# Nanobody mutations against an Apibacter DUF433 protein

The target is a DUF433 domain-containing protein from Apibacter.

Target sequence: MNIKIKEEYISTIIGYNGSALPLGKRNNEELIILAEIAHNSNSEMLKNFFEEFPSIEEIKEFKAQDFIQKVKNVRSTKKKSQS

Starting nanobody, numbered sequentially: QVQLVESGGGLVQAGGSLRLSCAASGRHFFIVAMGWFRQAPGKEREIVGAINLFEDKTYYADSVRGRVTISRDYAQNTVYLQMNSLKPEDTAVYYCAASGNVGNVPIYDESYYQYWGQGTQVTVSS

Predicted starting complex, target first:
């Protein structure tokens, strides 16, 4: 799943997670935080920033797959350094 | 940054009505909440009402509940405070405030707001 902000909002600045960056400058983890805020507040306005607004289930799957990928990267780095 | 301009203040007789406007400007900045506060001479500034723009939830202080309505105009990035059945004790300088940050404090708390207008005088004669 790719988290994408609508083109018309990539320059939009909204403060959350301790910073105020344009949405186009936010990484996927920060955009997931915004999606969680939108879910928790049931905000159609915040949901409208996203090209395809992720479901709660899709957010959980993204977090699970991101964790698995980070574990694989650590294991791959250890194998490379032993060769 | 965000700039706020209040308008619509003035002199009105008790029982009358007044509509205050607050226009917010700031390219690219998204306003997540706007509030109206007031300060009478010799008193602390107090909340009148506020709106969470991303949840469409409103708050009104008990002293004005049932007499005021907050509305907004997305096209002009403007929030309105409609005040009805005005009383002399409503006499105060009314301030518009705005926040660009999703925060943990309630929207009726002054610390939620980073941007403030200059204020507009409302005077209610008996």
């Amino acid at each position: 799943m790719n988290i994408k902000i609508k083109e018309e909002y990539i320059s939009t600045i909204i403060g959350y997670n301790g910073s105020a960056l344009p949405l186009g400058k936010r990484n996927n983890e920060e955009l997931i935080i915004l999606a969680e805020i939108a879910h928790n507040s049931n905000s159609e306005m915040l949901k409208n920033f996203f090209e395809e607004f992720p479901s709660i289930e899709e957010i959980k799957e993204f977090k699970a797959q991101d964790f698995i990928q980070k574990v694989k990267n650590v294991r791959s780095t250890k194998k490379k350094s032993q060769s | 940054q965000v700039q706020l301009v209040e308008s619509g203040g003035g002199l009105v007789q008790a029982g009358g009505s007044l509509r205050l406007s607050c226009a917010a400007s700031g390219r690219h900045f998204f306003i997540v909440a706007m509030g109206w506060f007031r300060q009478a001479p010799g008193k602390e500034r107090e909340i009148v009402g506020a709106i969470n723009l991303f949840e469409d939830k409103t708050y009104y202080a008990d002293s004005v509940r049932g007499r005021v309505t907050i509305s907004r105009d997305y096209a002009q990035n403007t929030v309105y405070l409609q005040m009805n059945s005005l009383k002399p004790e409503d006499t105060a300088v009314y301030y518009c405030a705005a926040s660009g940050n999703v925060g943990n404090v309630p929207i009726y708390d002054e610390s939620y707001y980073q941007y403030w207008g200059q204020g507009t005088q409302v005077t209610v004669s008996s």

Every structure and outcome here is computed by prediction rather than measured.

## Round 1

Were the binder to take on Phe29 to Tyr, Phe30 to Tyr, Phe54 to Leu and Gly100 to Glu, the predicted result would be a large loss of binding. No reliable pose emerges, and blame cannot be divided. In the starting design, which remains the incumbent, CDR1's Phe29 rests on target Ile13, and Phe30 on target Thr12, Ile14, Met45 and Phe49. CDR2's Phe54 meets target Ser41, Ser43 and Leu46, while CDR3's Gly100 hydrogen-bonds to target Gly15.

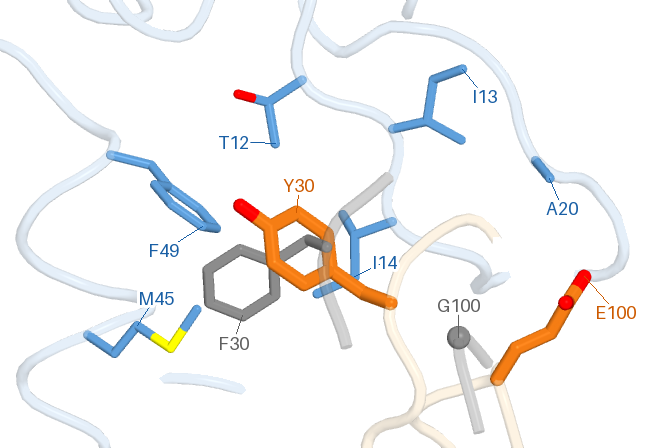
Phe30 to Tyr and Gly100 to Glu near target Ile13, Ile14, Met45 and Phe49, with old side chains gray, new ones orange and target residues blue. Throughout, dashed lines are the polar contacts of just the one model drawn; some don't hold up in repeat predictions, and the text doesn't count them.

## Round 2

With His28 to Gly, Phe29 to Tyr, Leu53 to Met and Gly100 to Leu introduced, predicted affinity falls. Binder position 28 keeps its backbone hydrogen bond to target Ile13 but loses its packing against Ser11. The other mutated positions keep their contacts. Binder Phe30 leaves target Thr12, while Val102 gains target Tyr16. Removing the histidine ring may contribute, but its effect is not isolated.

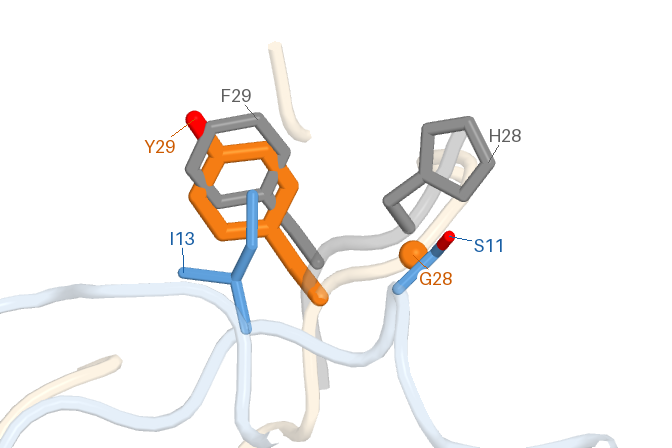
His28 to Gly and Phe29 to Tyr beside target Ser11 and Ile13.

## Round 3

In our computational screen, Asn101 to Asp is predicted to weaken binding sharply. This CDR3 asparagine lies against target Gly15, and the variant has no dependable pose. The mutation adds a negative charge with little change in shape, but the contacts do not explain the loss.

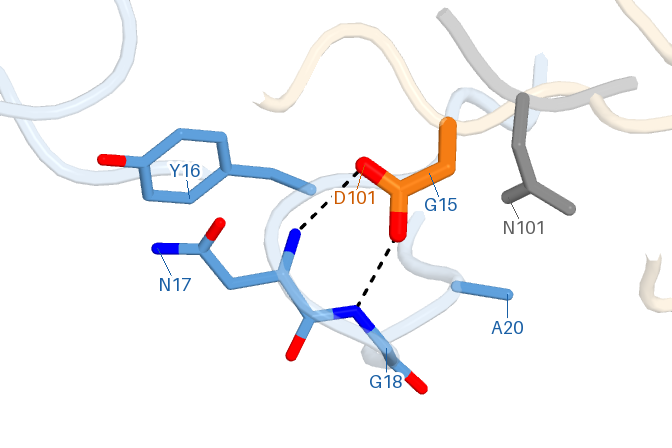
Asn101 to Asp near target Gly15, Tyr16, Asn17 and Gly18.

## Round 4

Entry note: the Gly103 to Leu variant is predicted to bind far less tightly than the incumbent. The CDR3 glycine makes no consistent target contact, and the variant cannot be placed with confidence. Leucine adds bulk and restricts the backbone, which this version of the loop may not accommodate.

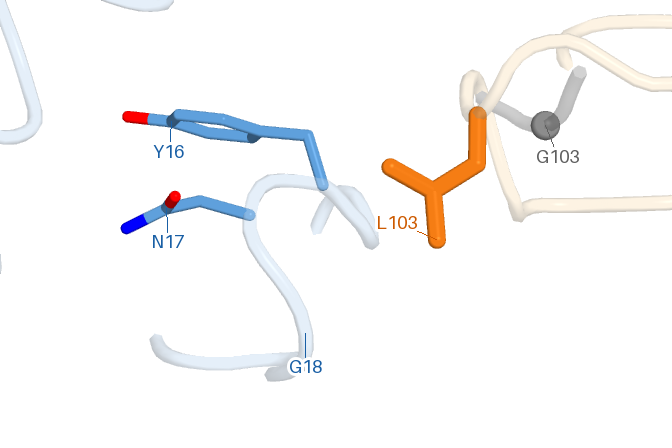
Gly103 to Leu, overlaid on the earlier pose, near target Tyr16, Asn17 and Gly18.

## Round 5

Engineered into the incumbent, His28 to Thr, Glu55 to Leu, Asn101 to Leu and Val102 to Tyr greatly loosen predicted binding. No convincing pose remains. Binder Glu55 originally touches target Ser41, while Val102 packs against target Ile37 and bonds to the Gly15 backbone. Tyrosine could be too large for the valine's place, though any of the mutations may be responsible.

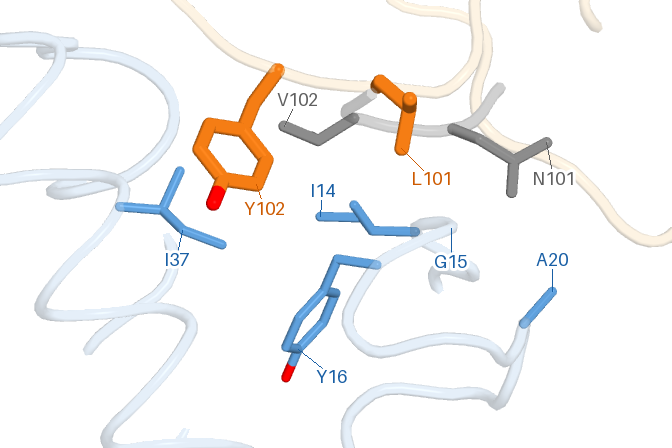
Val102 to Tyr and Asn101 to Leu near target Ile14, Gly15, Tyr16 and Ile37.

## Round 6

Were the binder to take on Asn52 to Val, Phe54 to Tyr, Asn101 to Asp and Val102 to Ile, the result would be an improvement in predicted binding. Binder Ile102, one carbon larger than valine, keeps the old contacts and also reaches target Ile14, plausibly filling hydrophobic space. Tyr54 and Asp101 retain their predecessors' contacts, and position 52 still has no steady partner.

No mutation can take sole credit, and Asp101, damaging alone, is tolerated in this company. All four carry forward in the new incumbent.

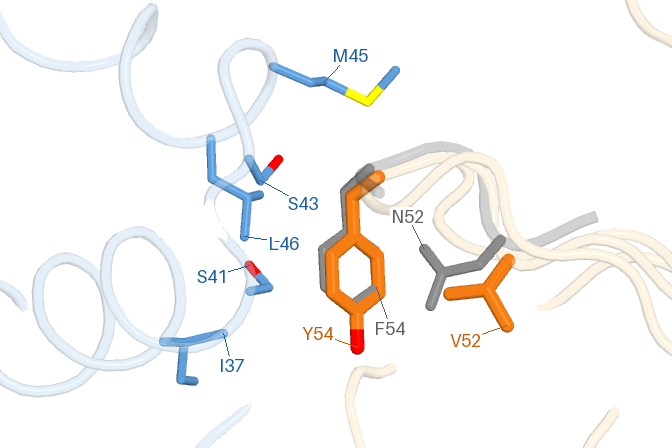
Phe54 to Tyr and Asn52 to Val, with target Ile37, Ser41, Ser43 and Leu46.

## Round 7

With Asp101 to Leu introduced, predicted affinity holds about steady. Both side chains lie against target Gly15, suggesting that this contact does not require a charge. The incumbent keeps Asp101.

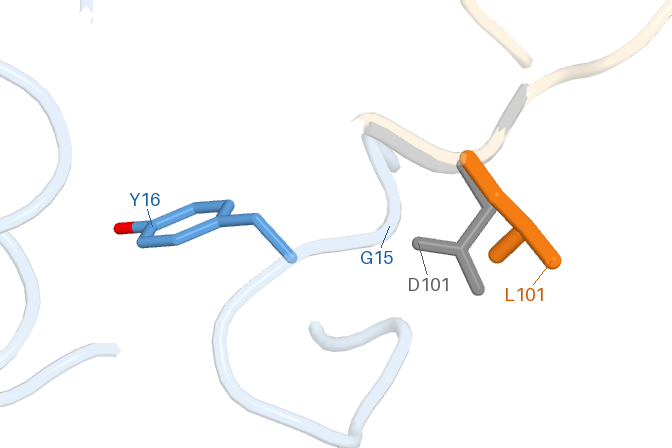
Asp101 to Leu beside target Gly15 and Tyr16.

## Round 8

In our computational screen, Phe29 to Gly is predicted to weaken binding. The binder's ring covers target Ile13, which glycine only grazes. Lost hydrophobic packing is the likely cost, perhaps along with a more flexible CDR1. Phe29 stays.

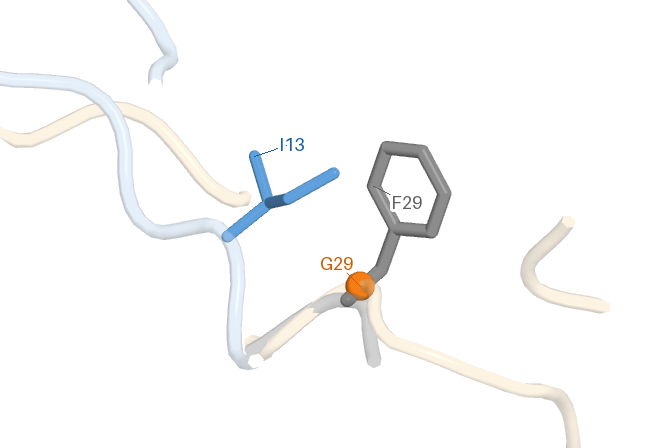
Phe29 to Gly beside target Ile13.

## Round 9

Entry note: the Leu53 to Asn variant is predicted to bind about as tightly as the incumbent. Either CDR2 side chain merely brushes target Met45, which may be why polarity matters little here. Binder framework residue Tyr74 picks up contact with that methionine, while Phe30 loses target Thr12. Leu53 is retained.

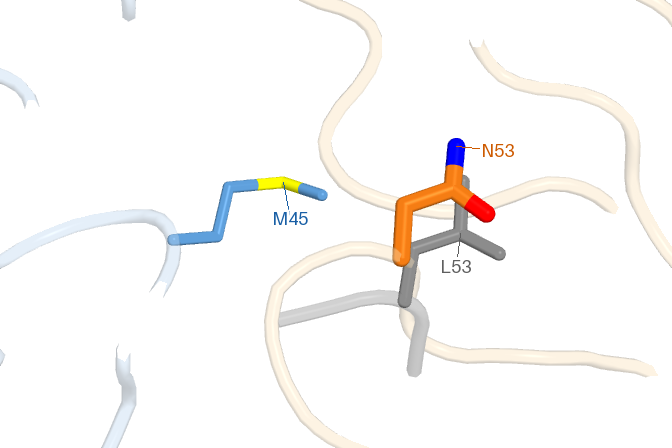
Leu53 to Asn near target Met45.

## Round 10

Engineered into the incumbent, Phe30 to Ser severely loosens predicted binding. Serine keeps the backbone hydrogen bond to target Ile13 and still touches Ile14, but gives up Thr12, Met45 and Phe49. Binder Tyr54 also loses its packing against target Ser43. A small polar side chain apparently cannot replace a ring that spans the target's loop and a neighboring helix.

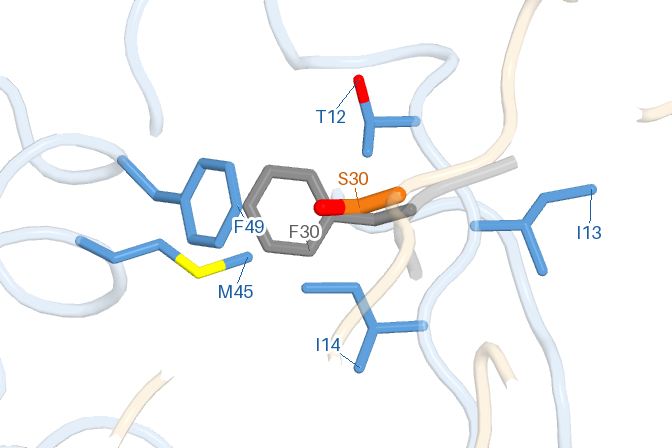
Phe30 to Ser among target Thr12, Ile13, Ile14, Met45 and Phe49.

## Round 11

Were the binder to take on Phe29 to Leu, Phe30 to Tyr, Tyr54 to Leu and Asp101 to Gly, predicted binding would drop steeply. The variant has no trustworthy pose. As in round 1, binder position 30 gains a hydroxyl in largely nonpolar surroundings, and position 54 loses its ring. Either could hurt, but neither mutation is tested alone.

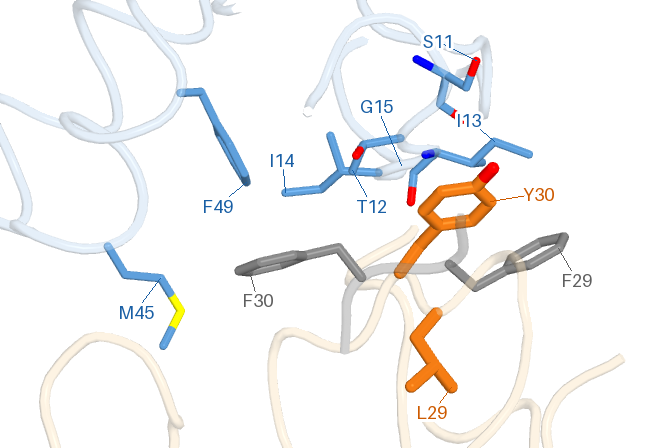
Phe30 to Tyr and Phe29 to Leu, overlaid on the earlier pose, near target Ile13, Ile14, Met45 and Phe49.

## Round 12

With Phe30 to Gly introduced, predicted affinity falls sharply. Only the backbone hydrogen bond to target Ile13 survives at this position. The pose shifts, and binder Phe29 comes away from that isoleucine. Together with the serine result, this suggests that the Phe30 ring anchors CDR1.

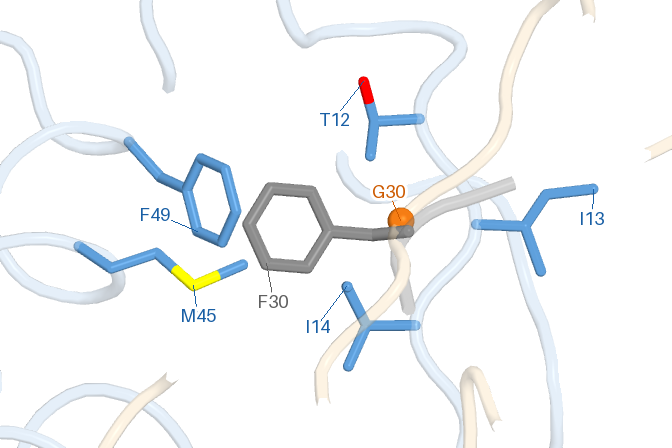
Phe30 to Gly among target Thr12, Ile13, Ile14, Met45 and Phe49.

## Round 13

In our computational screen, Tyr54 to Met is predicted to weaken binding greatly. The binder's tyrosine lies against target Ser41, Ser43 and Leu46, with a backbone hydrogen bond to Ser43. Methionine yields no reliable pose. Since phenylalanine makes the same contacts as tyrosine, this site probably favors a flat, rigid ring over a flexible hydrophobic chain.

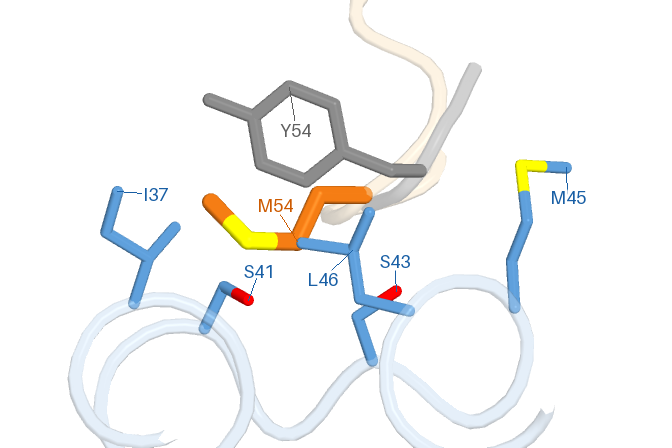
Tyr54 to Met, overlaid on the earlier pose, near target Ser41, Ser43 and Leu46.

## Round 14

Entry note: the Gly100 to Thr variant is predicted to bind more tightly than the incumbent. Threonine keeps the backbone hydrogen bond to target Gly15 and adds no contact of its own. Elsewhere, binder Phe30 trades target Thr12 for Leu46, Tyr54 gains target Ile37, and Asp101 gains target Tyr16, while Val32 leaves target Ile14.

The compact, branched side chain may steady CDR3 and reseat the binder. Glutamate and leucine appeared here only in losing combinations, so other replacements need not help. Thr100 joins the incumbent.

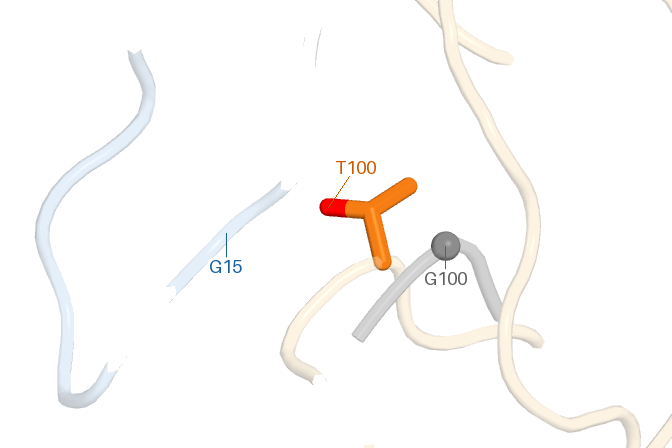
Gly100 to Thr beside target Gly15.

## Round 15

Engineered into the incumbent, Gly103 to Leu tightens predicted binding. Glycine now skims target Gly15, Tyr16 and Asn17, whereas leucine packs against Tyr16, a suitable aromatic partner for a nonpolar side chain. Binder Ile102 also gains contact with that tyrosine.

The same mutation was strongly unfavorable in round 4. The intervening mutations may have positioned CDR3 so that leucine meets a useful surface. Leu103 carries forward.

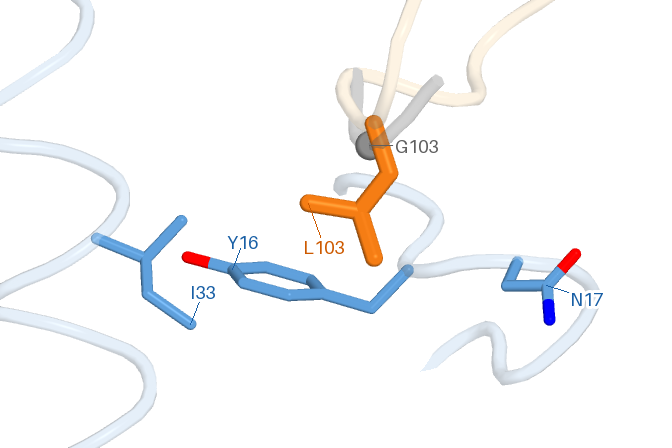
Gly103 to Leu near target Tyr16, Asn17 and Ile33.

## Round 16

Were the binder to take on Phe29 to Glu, Tyr54 to Ala, Glu55 to Met and Asp101 to Ser, the predicted result would be a large loss of binding. No credible pose is found. The mutations put a charge beside target Ile13, remove the ring at binder position 54 and alter the contact with target Ser41. They also replace binder Asp101, which by now hydrogen-bonds to the backbone of target Asn17 and Gly18. Their separate costs are unknown.

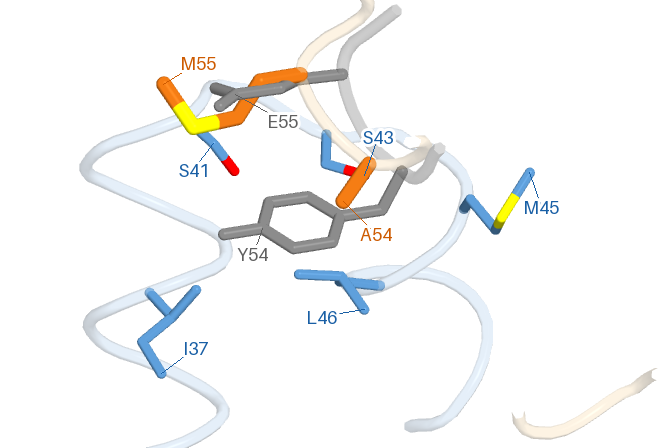
Tyr54 to Ala and Glu55 to Met, overlaid on the earlier pose, near target Ile37, Ser41, Ser43 and Leu46.

## Round 17

With Ile102 to Thr introduced, predicted affinity falls steeply. The binder's isoleucine sits among target Ile14, Tyr16 and Ile37, and the variant has no dependable pose. Threonine is similar in shape to the tolerated valine, so its polar hydroxyl is the likely problem in this hydrophobic spot.

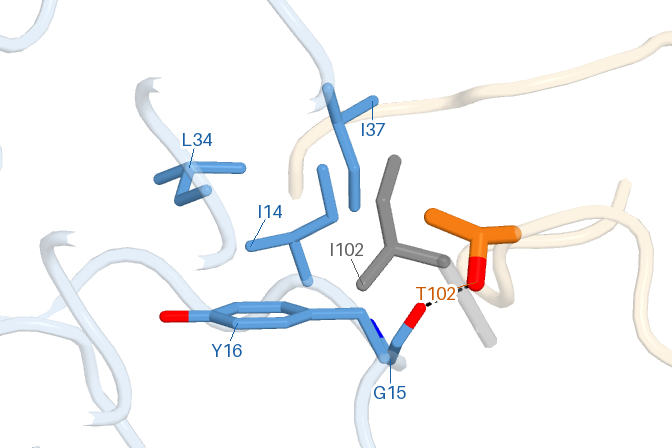
Ile102 to Thr among target Ile14, Gly15, Tyr16 and Ile37.

## What this target wants

The best design comes from round 15 and carries Val52, Tyr54, Thr100, Asp101, Ile102 and Leu103. It has a confidently modelled interface and is predicted to bind far better than the start.

Final sequence: QVQLVESGGGLVQAGGSLRLSCAASGRHFFIVAMGWFRQAPGKEREIVGAIVLYEDKTYYADSVRGRVTISRDYAQNTVYLQMNSLKPEDTAVYYCAASTDILNVPIYDESYYQYWGQGTQVTVSS

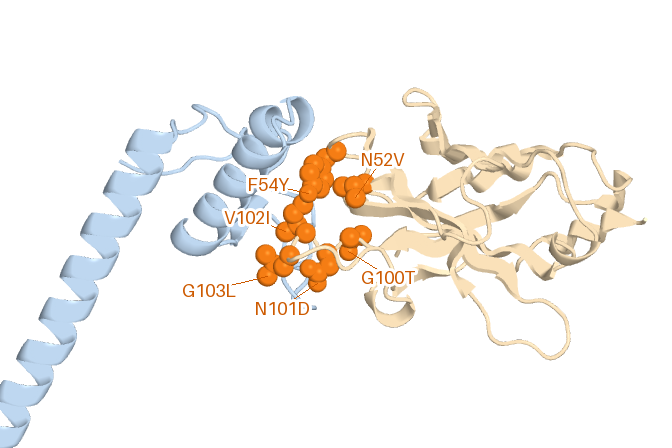
The final complex, with the target pale blue, the binder pale orange and side chains that differ from the start as orange spheres.

The predictions favor hydrophobic side chains arranged around backbone hydrogen bonds, from binder positions 28 and 30 to target Ile13 and from 100 and 102 to target Gly15. In CDR1, they favor Phe29 over target Ile13, and Phe30 against target Ile14, Met45, Leu46 and Phe49. In CDR2, position 54 appears to need an aromatic ring beside target Ile37, Ser41, Ser43 and Leu46.

In CDR3, they favor threonine at 100, a branched nonpolar residue at 102 and, once the other mutations are present, leucine at 103 against target Tyr16. Binder positions 53 and 101 look more permissive, although 101 depends on context.

The changes to avoid are stripping the rings from binder positions 29, 30 or 54, making 102 polar, and assuming that a CDR3 mutation keeps its predicted effect when the rest of the binder changes.